# A nanobody against the YlxR domain-containing protein of Corynebacterium

The surface covered by the binder consisted of an aspartate-rich stretch of loop and strand, together with a helix and the loop leading into it. It belonged to a YlxR domain-containing protein from Corynebacterium, and the binder was a nanobody (VHH) of 114 residues. All structures, and the effect of every mutation, were predicted by computation and not measured.

Target sequence: MNQMSDSAVSTADQSPASEEPIRTCIATKTRKPQSQLLRIVLDPSDRSTLVADPRRRAAGRGAWITPTLDALELALKRHAFQRALKVSTPVDAGHVRKYLEAITAPRPDR

Starting nanobody: QVQLVESGGGLVQAEGSLRLSCLVSGDILSTNTMGWYRQAPGKQREFVARINSYDEIAYADSVRGRFTISKDNSKKTLYLQMGSLQPEDTAVYYCRLPSVDGYWGQGTQVTVSS

Folding the sequences together gives this model.
């Protein structure tokens, strides 16, 4: 009996990330496991303020970006949030920018 | 836990001024976008003003030029300075933290007499 076990044990090891959902970054259009992306939603009451949702708890439509300041700025420049979140008004990215600064600081070579 | 406590409402004559305050718990004010909203009797709640942690500000068209949003991080307080008040500004004014959970203060009544 060659084992399902040999291959399956090796592949079923300690890294379930390979089976997680794949999402498209709205800034770069690249596909990545969702653990490598940040989910962003709109505040339901003003439909303009972007809110970081790293625990993926918010109901409703979300957008996914690579969690870098460069990706945020590219998405803002291209109005990608408006398309992904189906709004036509300008968005406020201050909360998300502050969140990204916190998780990427310090950036010693920037 | 988030706490938002509005104060400063009251009765004021038309063309008068009033300053609203919102005391915000923790370091929420320095790291988040905060906003003011209002609800007049029989109307839906509407956006008034918003300021983010980079001091970028937005106003509703109906209040631009008359109202000023500001904040003082050391006092953990968000402000709305309201000038040239008109009877149409009569409403309950709410402080809000946009977030996944979304938080509102209890509201403070502003009444502008003609």
């Amino acid at each position: 009996m060659n084992q399902m076990s040999d291959s399956a044990v090796s592949t079923a090891d300690q890294s379930p990330a390979s089976e997680e959902p794949i999402r498209t970054c709205i800034a770069t259009k690249t596909r990545k496991p969702q653990s490598q992306l940040l989910r962003i939603v709109l505040d339901p009451s003003d439909r303009s303020t972007l809110v970081a949702d790293p625990r993926r708890r918010a109901a409703g439509r979300g957008a996914w970006i690579t969690p870098t300041l460069d990706a945020l700025e590219l998405a803002l420049k291209r109005h990608a949030f408006q398309r992904a979140l189906k709004v036509s008004t300008p968005v406020d990215a201050g909360h998300v920018r502050k969140y990204l600064e916190a998780i990427t600081a310090p950036r010693p070579d920037r | 836990q988030v706490q938002l406590v509005e104060s400063g409402g009251g009765l004021v004559q038309a063309e008068g001024s009033l300053r609203l305050s919102c005391l915000v718990s923790g370091d929420i004010l320095s790291t988040n976008t905060m906003g003011w909203y209002r609800q007049a009797p029989g109307k839906q709640r509407e956006f008034v003003a918003r300021i983010n942690s980079y001091d970028e500000i937005a106003y509703a068209d109906s209040v631009r030029g008359r109202f000023t949003i500001s904040k003082d991080n050391s006092k953990k307080t968000l402000y709305l300075q309201m000038g040239s008040l008109q009877p149409e500004d009569t409403a309950v004014y709410y402080c809000r933290l946009p977030s996944v959970d979304g938080y509102w203060g209890q509201g403070t009544q502003v009444t502008v007499s003609s």

Residues were numbered sequentially along each chain, not by an antibody convention. All mutations were in the nanobody, and each mutant was made from and compared with the current lead, initially the starting design.

## The charged contacts

With R50H/R96F, computed binding went down sharply. R50 in CDR2 had formed salt bridges with target D46 and D92, while R96 in CDR3 had paired with target D43 and hydrogen-bonded to its S45. The mutant could not be placed reliably on the target. Histidine is shorter and usually neutral, and phenylalanine is nonpolar, so the loss of positive charge opposite the aspartates was a likely cause, although the two mutations could not be separated.

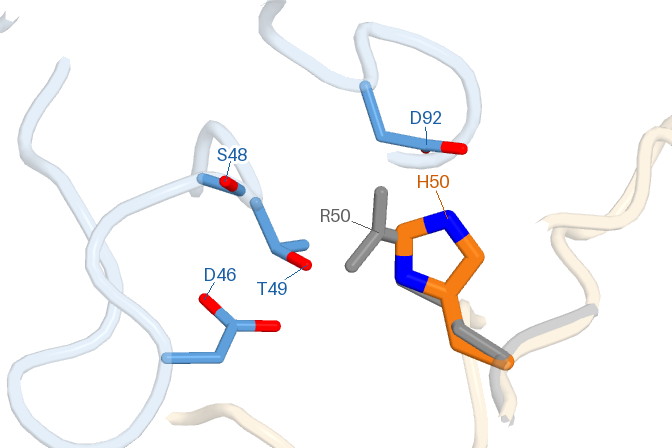
R50H laid onto the lead's pose beside target D46, S48, T49 and D92, with the old side chain gray, the new one orange and target residues blue. Only one of the repeated predictions is pictured each time, with dashes for its possible hydrogen bonds; the text goes by what most predictions agree on, which may be fewer bonds.

D101S, in CDR3, left the nanobody far less likely to bind, by the model. The aspartate had made a salt bridge with target R57, and with serine no dependable pose emerged. The missing negative charge may have been responsible, though this did not establish that the salt bridge itself was required.

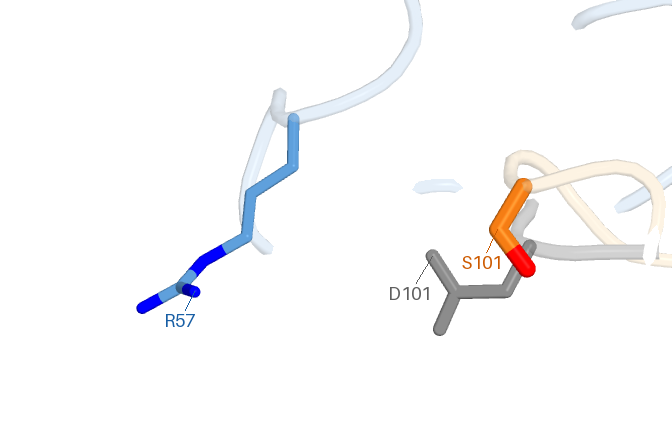
D101S with target R57.

Y54T/R96Y also brought a large fall in computed binding. Y54 in CDR2 had lain along the target helix, against G94, R97, K98 and E101, and hydrogen-bonded to that glutamate. Threonine is too small to cover such a surface, and tyrosine at 96 cannot pair by charge with target D43. Either loss could have accounted for the mutant's uncertain placement.

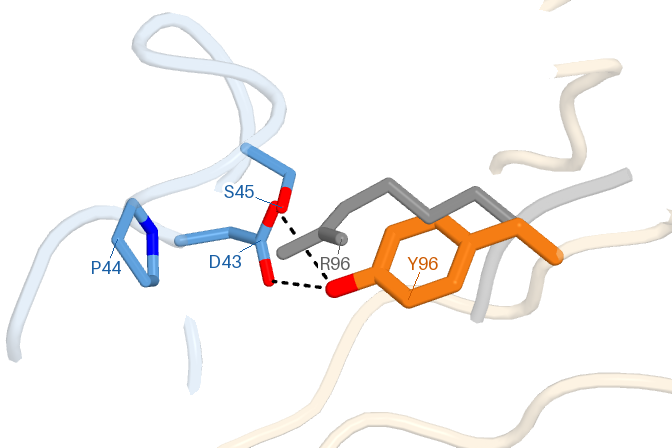
R96Y beside target D43, P44 and S45.

## Around target D92

The N52K/S53D mutant, altered in CDR2, was much less likely to bind, by the model. N52 had hydrogen-bonded to target D92 and sat against its G94, whereas S53 only grazed target G94 and K98. Although each new charge had an opposite charge nearby, no convincing complex formed in the prediction. Lysine may have been too long for the asparagine's place, but the aspartate could also have contributed.

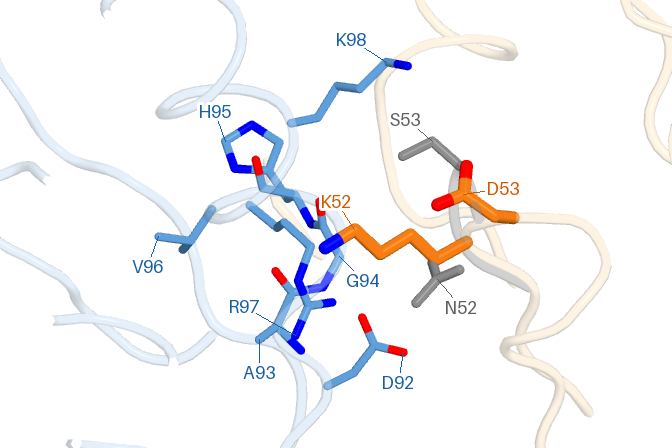
N52K/S53D laid onto the lead's pose, with target residues D92 to K98.

Computed binding dropped steeply with T33Y/R50T. T33 in CDR1 had rested on target T49 and shared a hydrogen bond with target D92. The mutant, whose position was unresolved, put a bulky ring there and again removed the charge of R50. Crowding and lost salt bridges were both plausible causes.

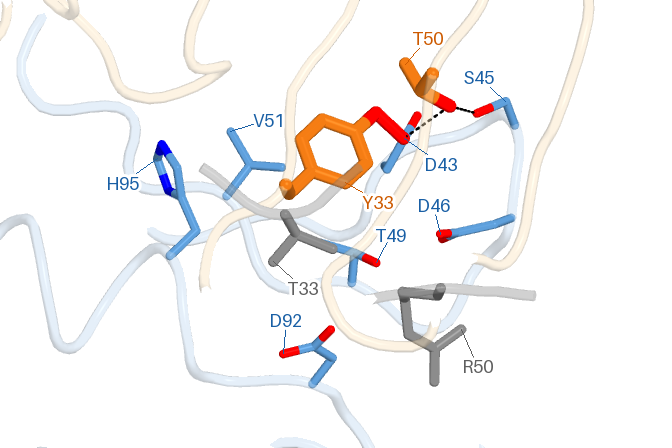
T33Y/R50T with target D43, S45, D46, T49, V51, D92 and H95.

E56Y, in CDR2, lowered computed binding greatly and gave no trustworthy pose. The glutamate had been close to the like charge of target D92, so a neutral replacement might have been expected to relieve repulsion. The contacts did not explain the result.

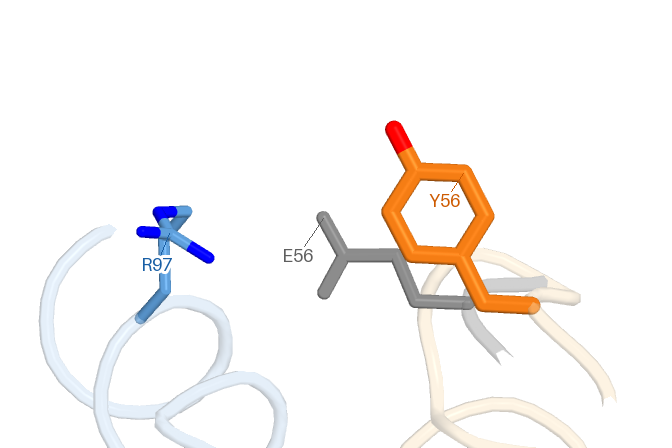
E56Y near target R97.

## CDR1 and its neighbouring loops

By the model, T33V/V100L was less likely to bind. Valine resembles threonine in shape but lacks the hydroxyl that could bond to target D92. Leucine enlarged a CDR3 residue that had packed against target D53, R57 and A58. With no settled pose, the decline could not be assigned to either mutation.

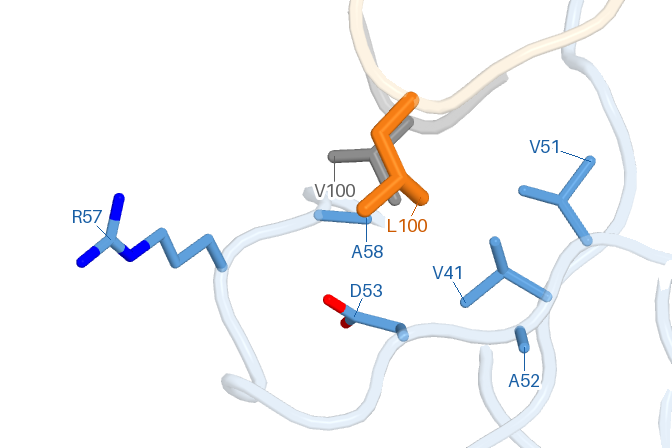
V100L with target V41, V51, A52, D53, R57 and A58.

M34I/I57T reduced computed binding as well, and its placement was uncertain. Neither M34 in CDR1 nor I57 in CDR2 had consistently touched the target. Any effect was presumably indirect, perhaps through the packing that supports these loops.

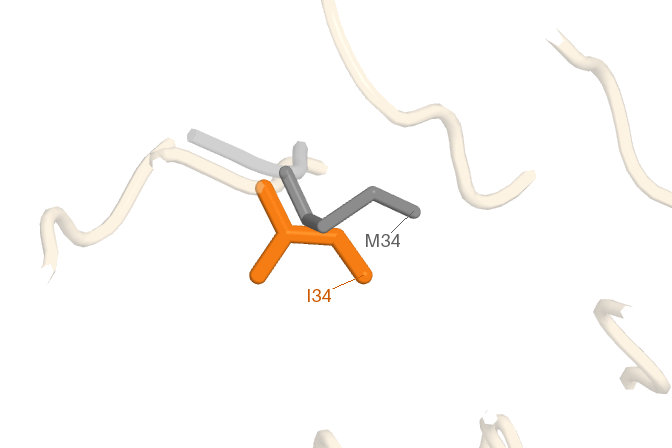
M34I, with no target residue close enough to be drawn.

## Along target D43 and the adjoining strand

With S99G, computed binding went up, and this mutant became the current lead. The CDR3 serine had only brushed target D43 and V51, whereas the glycine hydrogen-bonded to D43 through its backbone. Having no side chain, glycine tolerates close approaches and unusual backbone angles, which probably let the loop present its main chain to the aspartate.

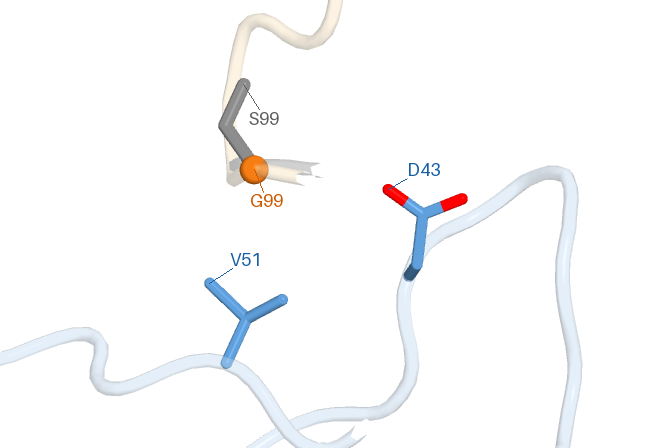
S99G beside target D43 and V51.

S53Y/G99Y sent computed binding far below that of the new lead. S53 had made only glancing contact with target K98, and G99 had supplied the backbone bond to target D43. The model found no reliable arrangement for the mutant. A ring at 99 could have obstructed the close approach, though the tyrosine at 53 may have shared the responsibility.

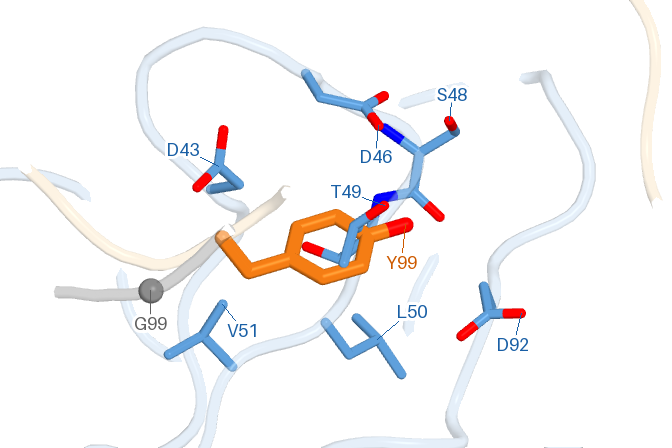
G99Y laid onto the lead's pose, with target D43, D46, S48, T49, V51 and D92.

A58T left computed binding essentially unchanged and was not carried forward. Neither residue at this CDR2 position of the nanobody made lasting contact with the target, consistent with the neutral result.

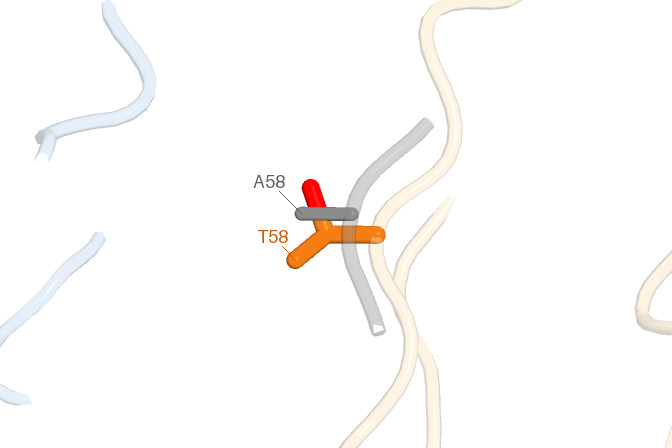
A58T, with no target residue within drawing range.

V100L on its own made the nanobody less likely to bind, by the model. The valine had packed against target D53, R57 and A58; leucine kept D53 and A58 and reached V51, but lost R57. In this version of CDR3, the new hydrophobic contact apparently did not compensate for the one given up.

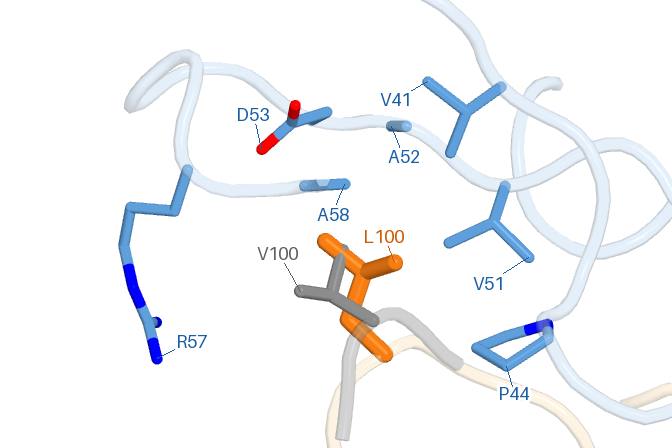
V100L with target V41, P44, V51, A52, D53, R57 and A58.

A large decrease in computed binding followed D55G/G99S. Restoring serine replaced the backbone bond to target D43 with faint contacts to D43 and V51, although framework F47 now packed against target D46. Position 55 in CDR2 stayed clear of the target. The lost bond probably mattered, but glycine at 55 might also have loosened CDR2.

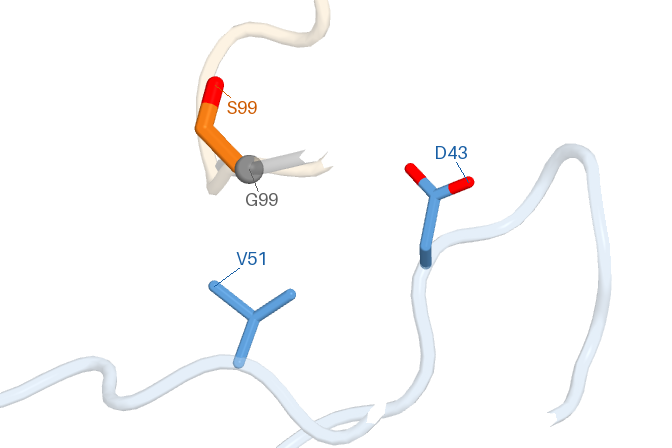
G99S beside target D43 and V51.

## The CDR3 loop

P98A/D101E raised computed binding and replaced the current lead. P98 had packed against target D43 and T49, whereas alanine only skimmed these and H95. Glutamate at 101 kept the negative charge but made no steady contact, so the salt bridge to target R57 was dispensable here. The contacts did not explain the gain; removing the proline may have let the loop relax, but neither mutation was tested alone.

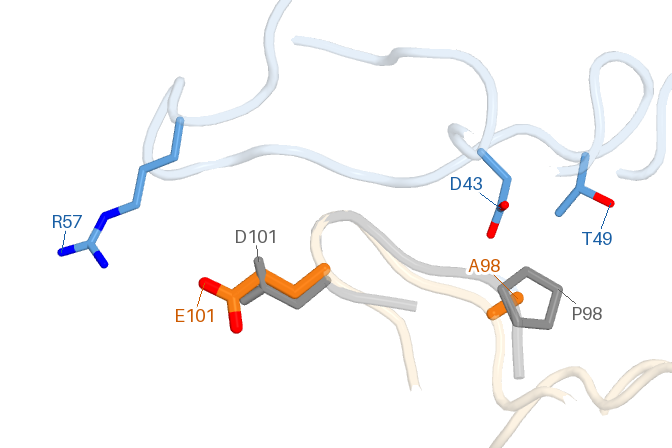
P98A/D101E with target D43, T49 and R57.

N32S/V100L was more likely to bind, by the model, and became the lead in turn. Position 32 in CDR1 had no persistent target contact before or after. V100 now packed only against target D53 and A58, so leucine added V51 without giving up R57, as it had earlier. The altered CDR3 may therefore have suited the larger side chain, though an indirect benefit from N32S could not be excluded.

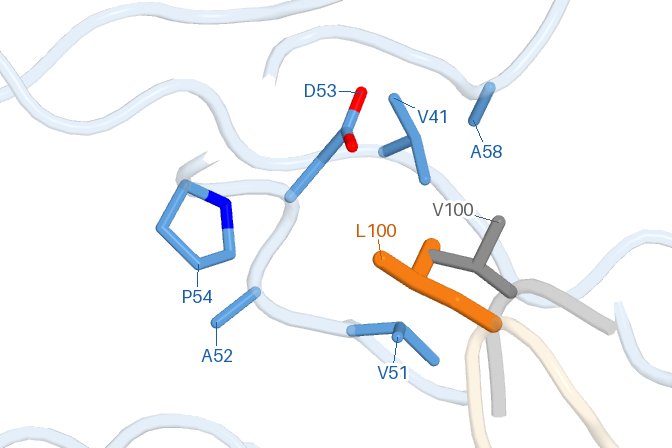
V100L with target V41, V51, A52, D53, P54 and A58.

Under G99Q, computed binding fell a long way. The backbone bond to target D43 disappeared, and glutamine made only marginal contact with target V51 and H95. New hydrogen bonds from R50 to target S48 and from R96 to target S45 evidently did not make up for it. This single mutation supported the inference that a side chain at 99 hindered the backbone's approach.

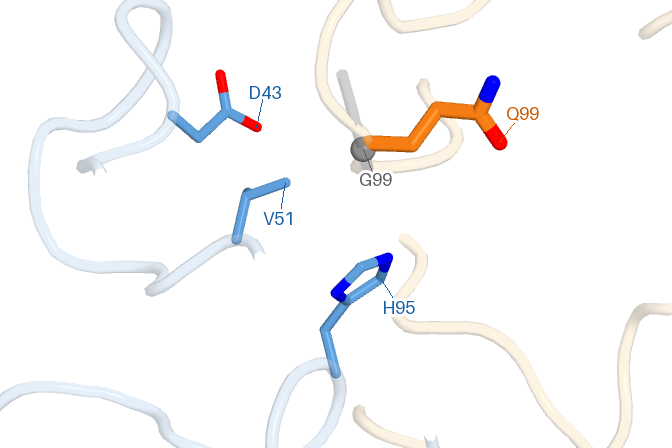
G99Q with target D43, V51 and H95.

I28T/G99S was less likely to bind, by the model, and was not retained. Position 28 in CDR1 remained away from the target. Serine again lost the backbone bond and only lightly touched target D43, P44, V51 and H95, while R96 gained a hydrogen bond to target S45. The result matched the other replacements of G99, although I28T was not assessed separately.

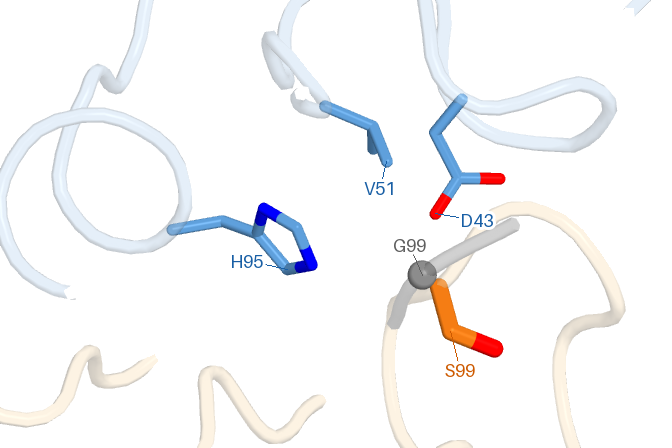
G99S with target D43, V51 and H95.

## What the target favored

The best design carried N32S/P98A/S99G/V100L/D101E. By the model, it was far more likely to bind than the starting nanobody, and its interface was predicted with confidence.

Final nanobody: QVQLVESGGGLVQAEGSLRLSCLVSGDILSTSTMGWYRQAPGKQREFVARINSYDEIAYADSVRGRFTISKDNSKKTLYLQMGSLQPEDTAVYYCRLAGLEGYWGQGTQVTVSS

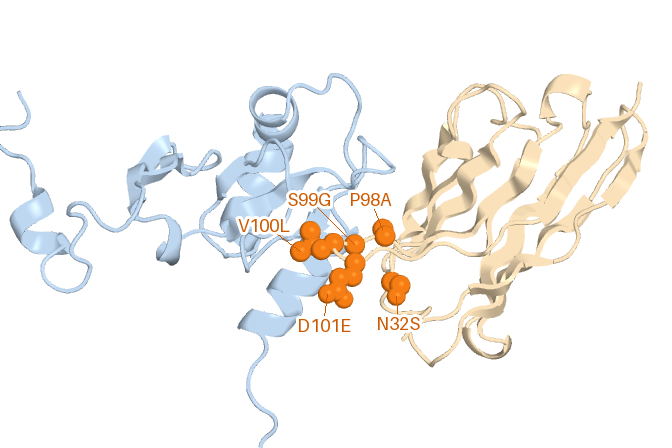
The final complex, with the target pale blue, the nanobody pale orange and the side chains that differ from the start as orange spheres.

The predictions favored a binder that met the target's aspartates with positive charges and hydrogen-bond donors. R50 paired with target D46 and D92, R96 with target D43, and N52 and framework Y37 bonded to target D92 and D46 respectively. Y54 spread a large aromatic side chain along the target helix, bonding to E101 and the backbone of K98, while framework W104 rested on target S45. Mutants altering R50, N52, Y54 or R96 all fared much worse, though each carried a second mutation.

The clearest preference was for glycine at 99, whose backbone bonded to target D43. Position 100 suited a hydrophobic residue against target V51, D53 and A58, with leucine favored only alongside S32, A98 and E101. An acidic residue at 101 appeared preferable to serine, even without a salt bridge.

The predictions argued against any of the side chains tried at 99, against removing the arginines, and against tyrosine at 56, despite the glutamate's nearness to a like charge. They also advised caution with T33 and with residues just outside the interface, since mutations there could accompany lower computed binding.